# Recognition of a Roseibium cupin protein by a helical minibinder

The target was a cupin domain-containing protein from Roseibium: MNRPLRRKRTPWFARLTAGILMLLCAATLPGHATEATAIPAEKPDAPTAVTAPASAPSGASYEKVHEVFSGDKTVSGEKITFPQKDASVRAIVVTLEPGEATAWHRHGAPLFAYILQGEVTVFYEGIGEKVFRQGDGVMEAMAVTHQGRNTADGETRILAVFLLGDGRDALVPEDAPAKGPH

The starting design was a 69-residue minibinder: EVEVTEEERRQFEQFIARYYGFDPDDRTPAYEKLLAAFIEAYKQYKISGDRELFMLYMQLIPSSRDAAQ

Co-folded model of the target and the binder:
Amino acid sequence: MNRPLRRKRTPWFARLTAGILMLLCAATLPGHATEATAIPAEKPDAPTAVTAPASAPSGASYEKVHEVFSGDKTVSGEKITFPQKDASVRAIVVTLEPGEATAWHRHGAPLFAYILQGEVTVFYEGIGEKVFRQGDGVMEAMAVTHQGRNTADGETRILAVFLLGDGRDALVPEDAPAKGPH
Amino acid sequence: EVEVTEEERRQFEQFIARYYGFDPDDRTPAYEKLLAAFIEAYKQYKISGDRELFMLYMQLIPSSRDAAQ
Repeated sequence: MNRPLRRKRTPWFARLTAGILMLLCAATLPGHATEATAIPAEKPDAPTAVTAPASAPSGASYEKVHEVFSGDKTVSGEKITFPQKDASVRAIVVTLEPGEATAWHRHGAPLFAYILQGEVTVFYEGIGEKVFRQGDGVMEAMAVTHQGRNTADGETRILAVFLLGDGRDALVPEDAPAKGPH
Repeated sequence: EVEVTEEERRQFEQFIARYYGFDPDDRTPAYEKLLAAFIEAYKQYKISGDRELFMLYMQLIPSSRDAAQ
């Protein structure tokens, strides 16, 4: 009850200290763990190119060129700062079935997200919610705790591109708000 | 073969309660499905050794909470 979960009660993997999770990664036998090579291992030549957005009110728009995002601020108005050292990129696709939601978290590094399919509603603690649909691109909040939920009737797929460096974490777990997501 | 210890399972339950907002004493089907996904992801992490991917997955594993709430 009066437990500061940051010490003993905090889950070992939520503390993100190199010591705890690094120790659990002691079985880092390269056979499975050369994820530093996440790019070269698999064929980059297969995927159909990401399709242009279906209906984006865009800034600059030419017949064959569609601007998905432009700016220097996150969706919550924070100035974007790119890492300067040990730069790397990790791109993933997150798939949510209808009604599914992520943990509450924030990002220690810049994240560009693009909605490949469907609709995600993101709840920003202290601000409210925003809806993103297929074809929307956004630089996600960095200092604002949030949770994404698929509010479409079908599958939602999100391309998430993390711009890493300076030892910054892609994801930082955050306590769920007292009232939860709505 | 990789197995999850009782202590590790308890840690996942704590993570789910704290960061997804589940009540660990109310074991709904959605809770159990989420916990199972965490356990499976952890087994894959012990094989891969990719800490960053595991941390991403842990916070992005979807929860199918009932819309009744």

The site comprised target strands bearing Arg90, Val94, Ala101 and Phe162, loops around Thr102 to His105 and Ala170 to Ala176, and a helix carrying Trp12. All structures and effects on binding came from computation rather than measurement. Each round changed the best design so far, and only predicted improvements were carried forward.

## The binder's first helix and its neighbours

Round 1 changed glutamate 8 to tyrosine, phenylalanine 15 to leucine, tyrosine 19 to leucine and tyrosine 20 to glycine. In a word, the prediction was worse. Neither this variant nor the starting design could be placed reliably on the target, so contacts offered no explanation.

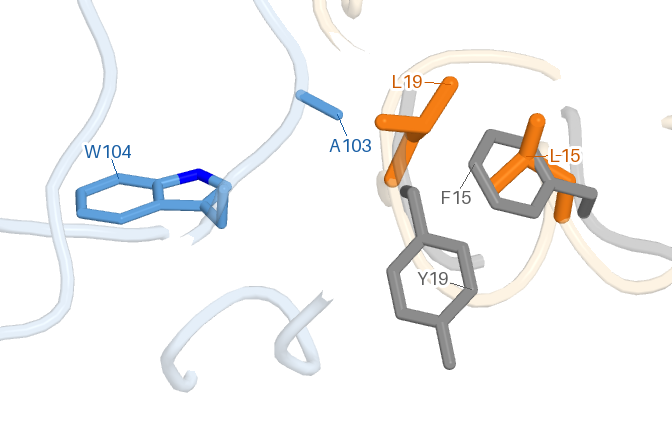
Tyrosine 19 and phenylalanine 15 to leucine near target Ala103 and Trp104, with the old binder overlaid on the new pose, old side chains gray, new ones orange and target residues blue. The close-ups each come from a single predicted structure, whose polar contacts are dashed; the text counts only contacts that most of the models share.

Round 2 changed tyrosine 19 to histidine. Relative to the starting design, the predicted interaction was stronger, and the change was kept. A defined pose emerged in which binder His19 paired its backbone with target Trp104, lay against Pro173 and Glu174, and hydrogen-bonded to the Glu174 backbone. Its compact polar ring probably suited this junction of loops.

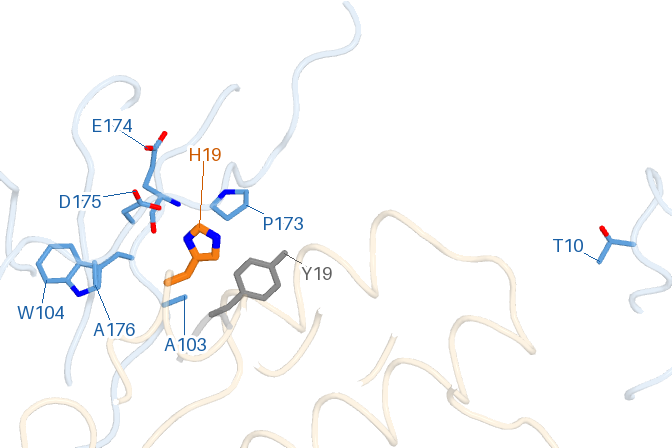
Tyrosine 19 to histidine among target Trp104, Pro173 and Glu174.

In round 3, the binder bearing glutamine 14 to aspartate was predicted to engage the target more tightly, and became the best design so far. The pose shifted, but neither residue held a lasting contact with the target, leaving the gain unexplained.

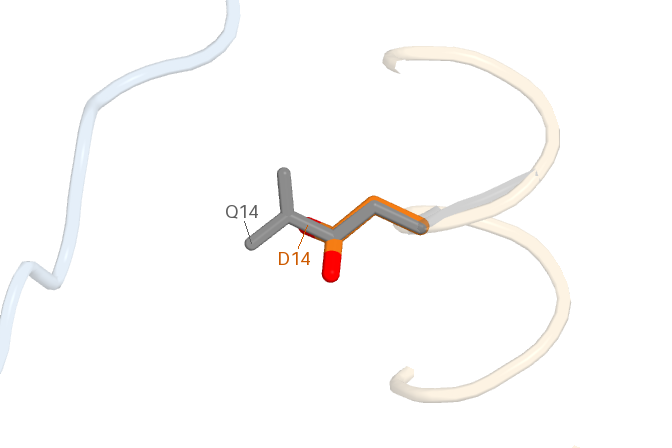
Glutamine 14 to aspartate, with the old binder overlaid on the new pose and no target residue close enough to draw.

Round 4 changed glutamine 11 to methionine, and tyrosine 45, serine 48 and alanine 67 each to valine. With these swapped in, the modelled binder ended up far weaker. Position 11 lost its packing against target Trp12, while binder Val45 settled against target Leu23 in an altered pose. The lost packing may have mattered, but no change was isolated.

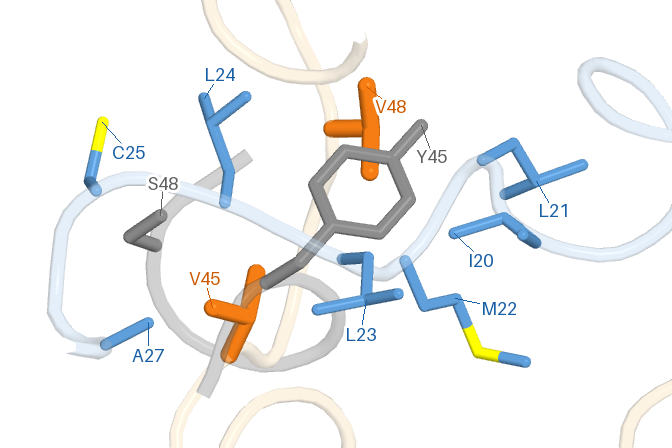
Tyrosine 45 and serine 48 to valine near target Leu23 and its neighbours, with the old binder overlaid on the new pose.

## The binder's tail along target Ala101

The change in round 5, serine 63 to valine, was expected to weaken binding. The backbone hydrogen bond with target Ala101 survived a shift in pose, and binder Gln11 even gained a hydrogen bond to target Trp12. The contacts did not account for the decline.

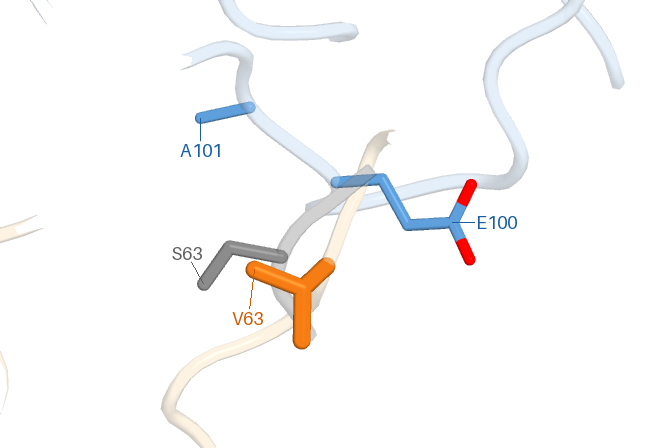
Serine 63 to valine beside target Glu100 and Ala101.

Round 6 changed isoleucine 61 to threonine, and the effect was to lower predicted affinity. Both residues only grazed the target, but the binder moved and its Leu60 traded target Thr102 for Val94. The cost may therefore have been indirect.

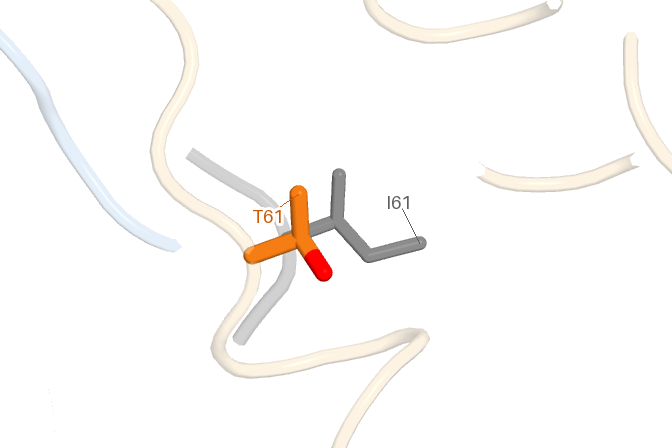
Isoleucine 61 to threonine, with no target residue close enough to draw.

Round 7 changed serine 63 to tyrosine and serine 64 to asparagine. The computed verdict was better, and both were kept. Binder Tyr63 preserved the backbone bond with target Ala101, packed against that residue and hydrogen-bonded to Gln147. Where binder Ser64 had merely brushed target Glu100, asparagine lay against Gly99 and Glu100 and bonded to the Pro98 backbone. The longer polar side chains apparently reached partners that serine could not, although binder Pro62 left target Leu96.

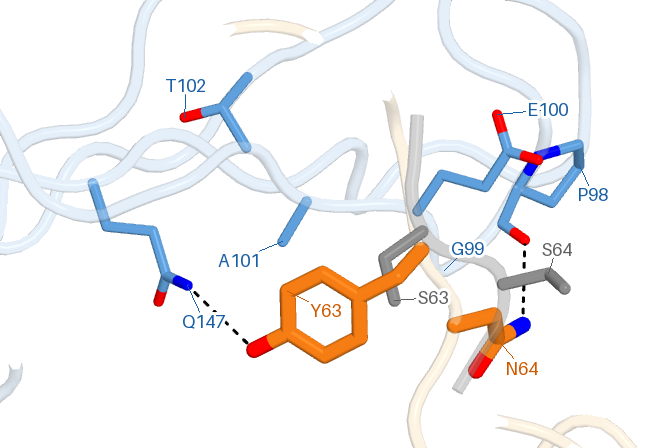
Serine 63 to tyrosine and serine 64 to asparagine beside target Pro98 to Thr102 and Gln147.

## The target loops around Ala103 and Leu171

Round 8 changed phenylalanine 12 to leucine and phenylalanine 15 to methionine. Relative to the best design so far, the predicted interaction was much weaker. Binder position 12 kept target Trp12 but lost Phe13, and position 15 moved from target Pro173 to Phe13. Binder Gln59 also lost its hydrogen bond to the target Leu171 backbone. Flat aromatic rings fit well against proline and other rings, and may have steadied the helix.

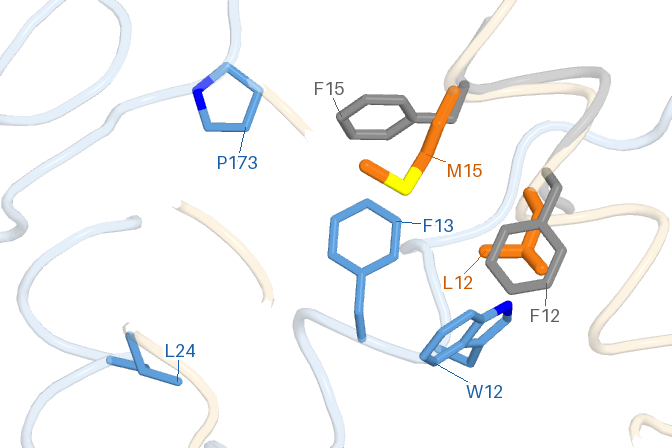
Phenylalanine 12 to leucine and phenylalanine 15 to methionine near target Trp12, Phe13 and Pro173.

In round 9, the binder bearing glutamine 59 to valine was predicted to hold the target far less tightly. Valine retained the backbone pairing with target Ala103 and packed against His105, Leu171 and Pro173, but had no side-chain amide to bond with the Leu171 backbone. As the pose shifted, binder Tyr63 lost its bond to target Gln147. In this design, the new nonpolar contact apparently did not repay the polar losses.

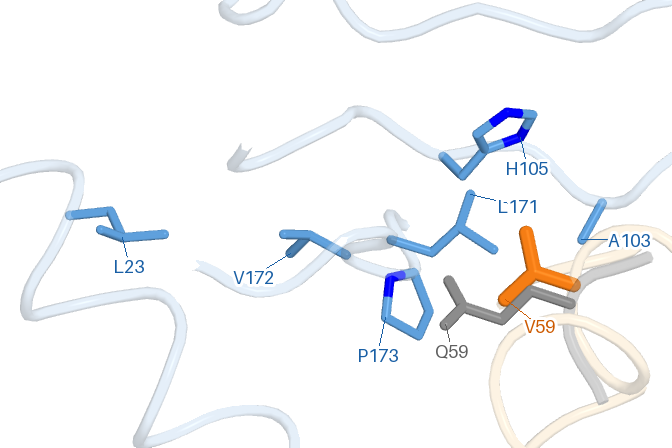
Glutamine 59 to valine among target Ala103, His105, Leu171 and Pro173.

Round 10 changed histidine 19 to tyrosine, glutamine 59 to leucine, and both tyrosine 63 and asparagine 64 to serine. With these in place, the modelled binder came out much weaker. Backbone pairing persisted, but the hydrogen bonds to target Glu174, Leu171, Gln147 and Pro98 disappeared. New contacts, including a bond from binder Tyr19 to the target Arg9 backbone, seemed a poor substitute.

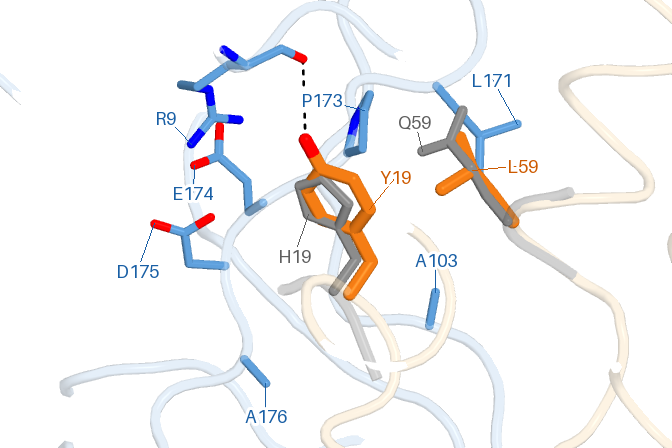
Histidine 19 to tyrosine and glutamine 59 to leucine near target Arg9, Leu171, Pro173 and Glu174.

Round 11, phenylalanine 15 to leucine with arginine 18 to lysine, was expected to weaken binding greatly. Binder Lys18 kept the backbone bond with target Ala176 and gained a salt bridge to Asp175. Position 15, however, left target Pro173 for Trp12, and binder Gln59 again lost its bond to target Leu171. The resemblance to round 8 suggested a role for the Phe15 ring of the binder, though neither round isolated it.

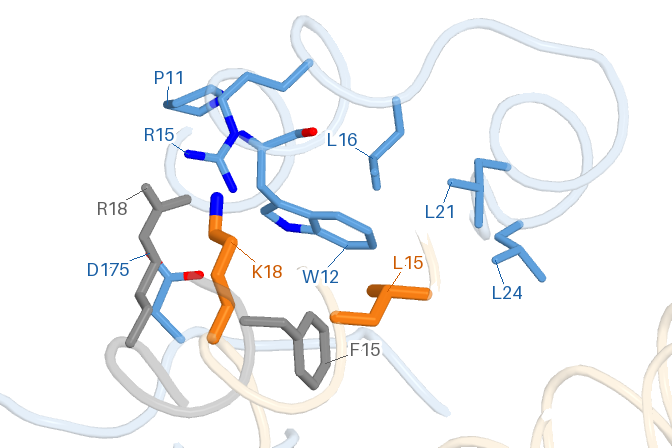
Phenylalanine 15 to leucine and arginine 18 to lysine near target Trp12 and Asp175.

Round 12 changed tyrosine 20 to tryptophan, which sharply lowered predicted affinity. Tryptophan still rested on target Thr102 and Ala103, and added hydrogen bonds to the Ala101 and Thr102 backbones. Yet binder Gln59 lost its bond to target Leu171, and binder Tyr63 its packing against target Ala101. The larger ring probably won local contacts by displacing the rest of the interface.

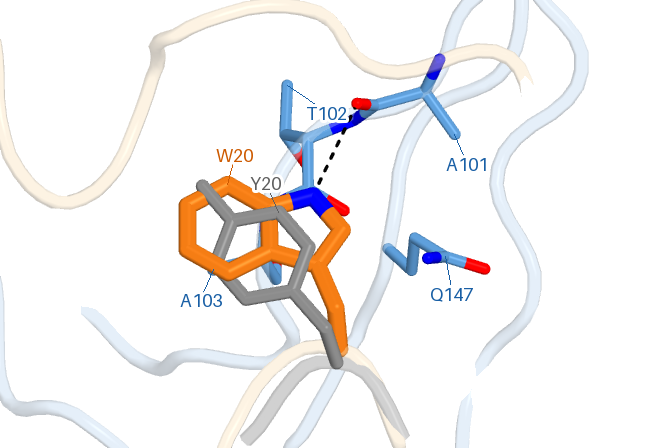
Tyrosine 20 to tryptophan beside target Ala101, Thr102 and Ala103.

Round 13 changed leucine 56 to isoleucine and tyrosine 63 to valine. The prediction, in a word, was better, and both went forward. Position 56 kept target Leu171 and exchanged Ile92 for Phe162 and Ala170. Binder Val63 retained only the backbone bond with target Ala101; binder Pro62 regained target Leu96, and binder Asn64 lost its bond to target Pro98. Isoleucine's branching may have fitted the hydrophobic patch better, since valine 63 alone had fared poorly in round 5, but the contributions were not separated.

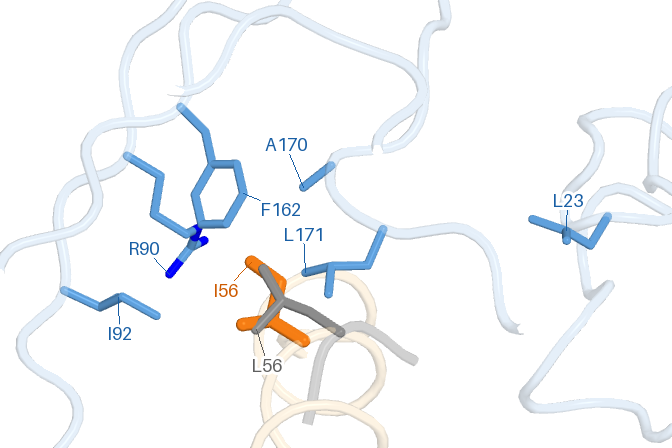
Leucine 56 to isoleucine among target Ile92, Phe162, Ala170 and Leu171.

Round 14 changed glutamate 8 to asparagine, glutamine 11 to glutamate, arginine 51 to alanine and glutamine 59 to valine. Against the best design so far, the computed interaction was stronger, and all were kept. Binder Val59 again gave up the bond to target Leu171 and packed against His105, while binder Met55 now reached target Pro173. Binder Glu11 stayed on target Trp12, which position 8 now brushed.

Removing binder Arg51 ended a glancing approach to target Arg15, perhaps easing repulsion between positive charges. The contrast with round 9 suggested that the effect of valine 59 depended on its companions or on the changes inherited from round 13.

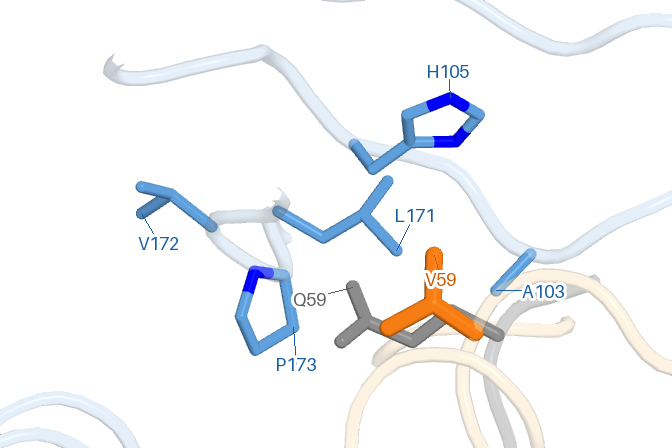
Glutamine 59 to valine beside target Ala103, His105 and Leu171.

## Target Trp12, Arg90 and the adjoining loops

Round 15 changed tyrosine 45 to arginine and aspartate 50 to glutamate. Swapping these in left a far weaker predicted binder. Position 45 lost target Trp12, position 50 lost its salt bridge with target Arg90, and the pose moved. Conserving the negative charge was not enough to conserve the bridge.

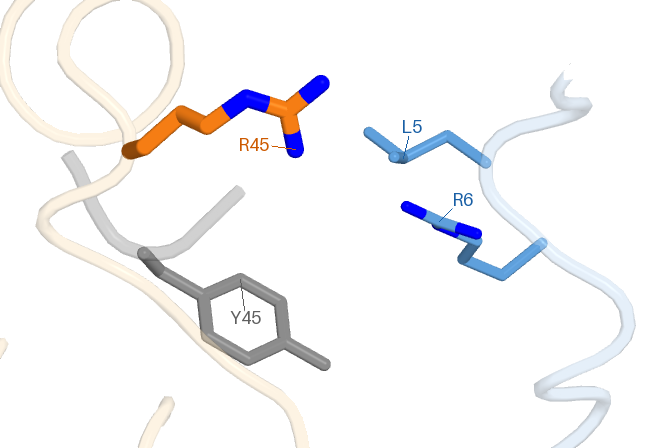
Tyrosine 45 to arginine near target Leu5 and Arg6, with the old binder overlaid on the new pose.

Round 16 changed glutamate 7 to arginine, arginine 18 to glutamine, and tyrosines 20 and 45 to isoleucine. The set was expected to weaken binding severely. Binder Arg7 approached the like charge of target Arg9. Binder Gln18 reduced the salt bridge now present at target Asp175 to a hydrogen bond and lost the pairing with Ala176. Binder positions 20 and 45 lost target Thr102 and Trp12, respectively. Both charge and packing plausibly contributed.

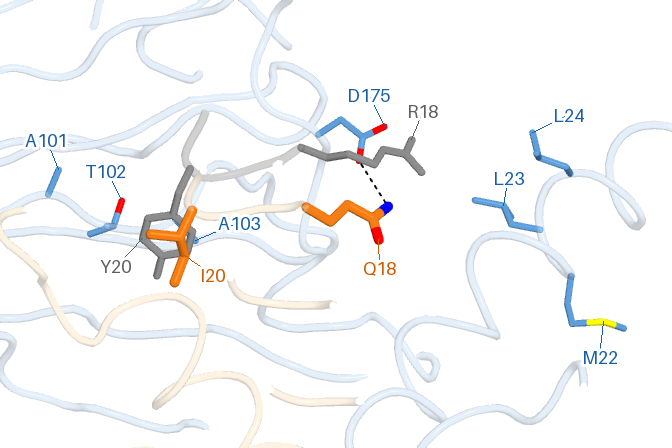
Arginine 18 to glutamine and tyrosine 20 to isoleucine near target Thr102, Ala103 and Asp175.

In round 17, the binder bearing histidine 19 to leucine and lysine 46 to isoleucine was predicted to engage less tightly. Binder Leu19 preserved histidine's backbone pairing and packing but lacked its hydrogen bond to the target Glu174 backbone. Position 46 had no stable partner before or after, making that bond a likely cause, although binder Glu52 also lost packing against target Arg90.

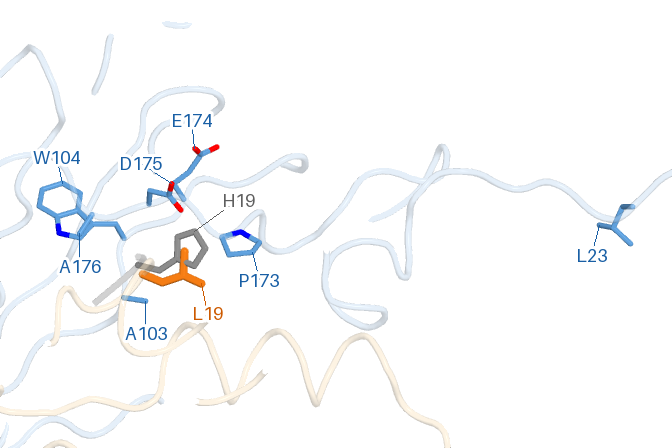
Histidine 19 to leucine among target Trp104, Pro173 and Glu174.

Round 18 changed tyrosine 45 to phenylalanine, phenylalanine 54 to leucine, valine 59 to isoleucine and proline 62 to histidine. The effect was a large fall in predicted affinity. Binder Ile59 packed more extensively and binder His62 bonded to the target Thr95 backbone. However, position 45 moved from target Trp12 to Leu16, and position 54 now only skimmed Trp12. Loosening this aromatic cluster may have outweighed the gains.

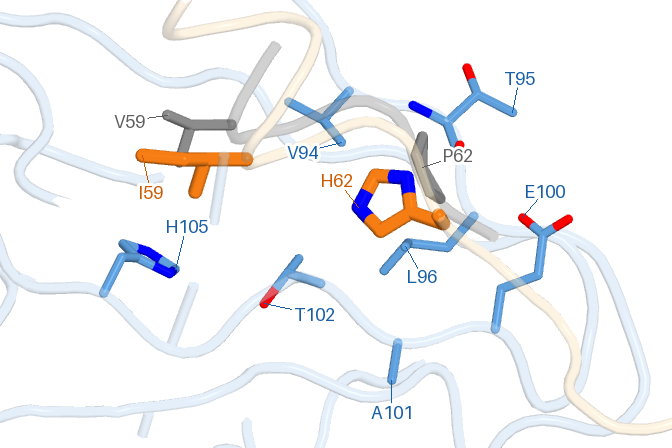
Valine 59 to isoleucine and proline 62 to histidine near target Thr95, Leu96, Glu100 and His105.

## The interface as a whole

The best design overall came from round 14: EVEVTEENRREFEDFIARHYGFDPDDRTPAYEKLLAAFIEAYKQYKISGDAELFMIYMVLIPVNRDAAQ

It carried Asn8, Glu11, Asp14, His19, Ala51, Ile56, Val59, Val63 and Asn64. Its interface was modelled with confidence, and it was predicted to bind far better than the starting design.

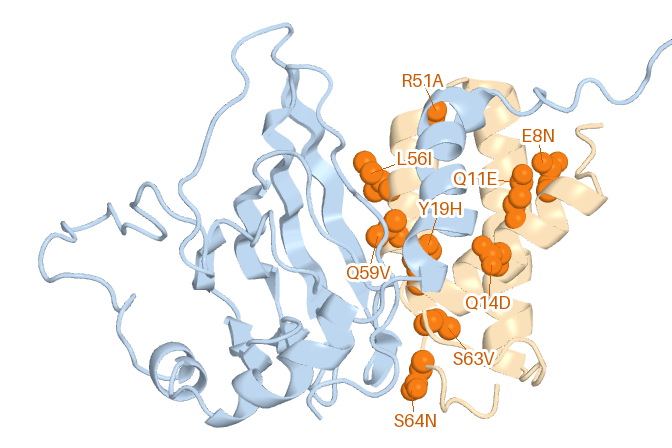
The whole final complex, with the target pale blue, the binder pale orange and side chains differing from the start as orange spheres.

The predictions favored a binder that paired its backbone at positions 18, 19, 59 and 63 with target Ala176, Trp104, Ala103 and Ala101, respectively. The clearest side-chain preferences were histidine at 19, which both packed and bonded to the target backbone, and tyrosine over the bulkier tryptophan at 20. Aspartate at 14 and isoleucine at 61 were also preferred, despite little direct contact.

On the less certain evidence of combined changes, the predictions favored binder aromatics at 12, 45 and 54 around target Trp12, phenylalanine at 15 against target Pro173, a branched hydrophobe at 56 beside target Leu171, and asparagine at 64. They also favored opposite charges, with binder Arg18 facing target Asp175 and binder Asp50 and Glu52 facing target Arg90. Valine at 59 and 63 was accepted only in combination. The predictions went against removing the aromatic rings, breaking the salt bridges, placing positive charge near the target's arginines, and adding local contacts at the expense of the overall fit.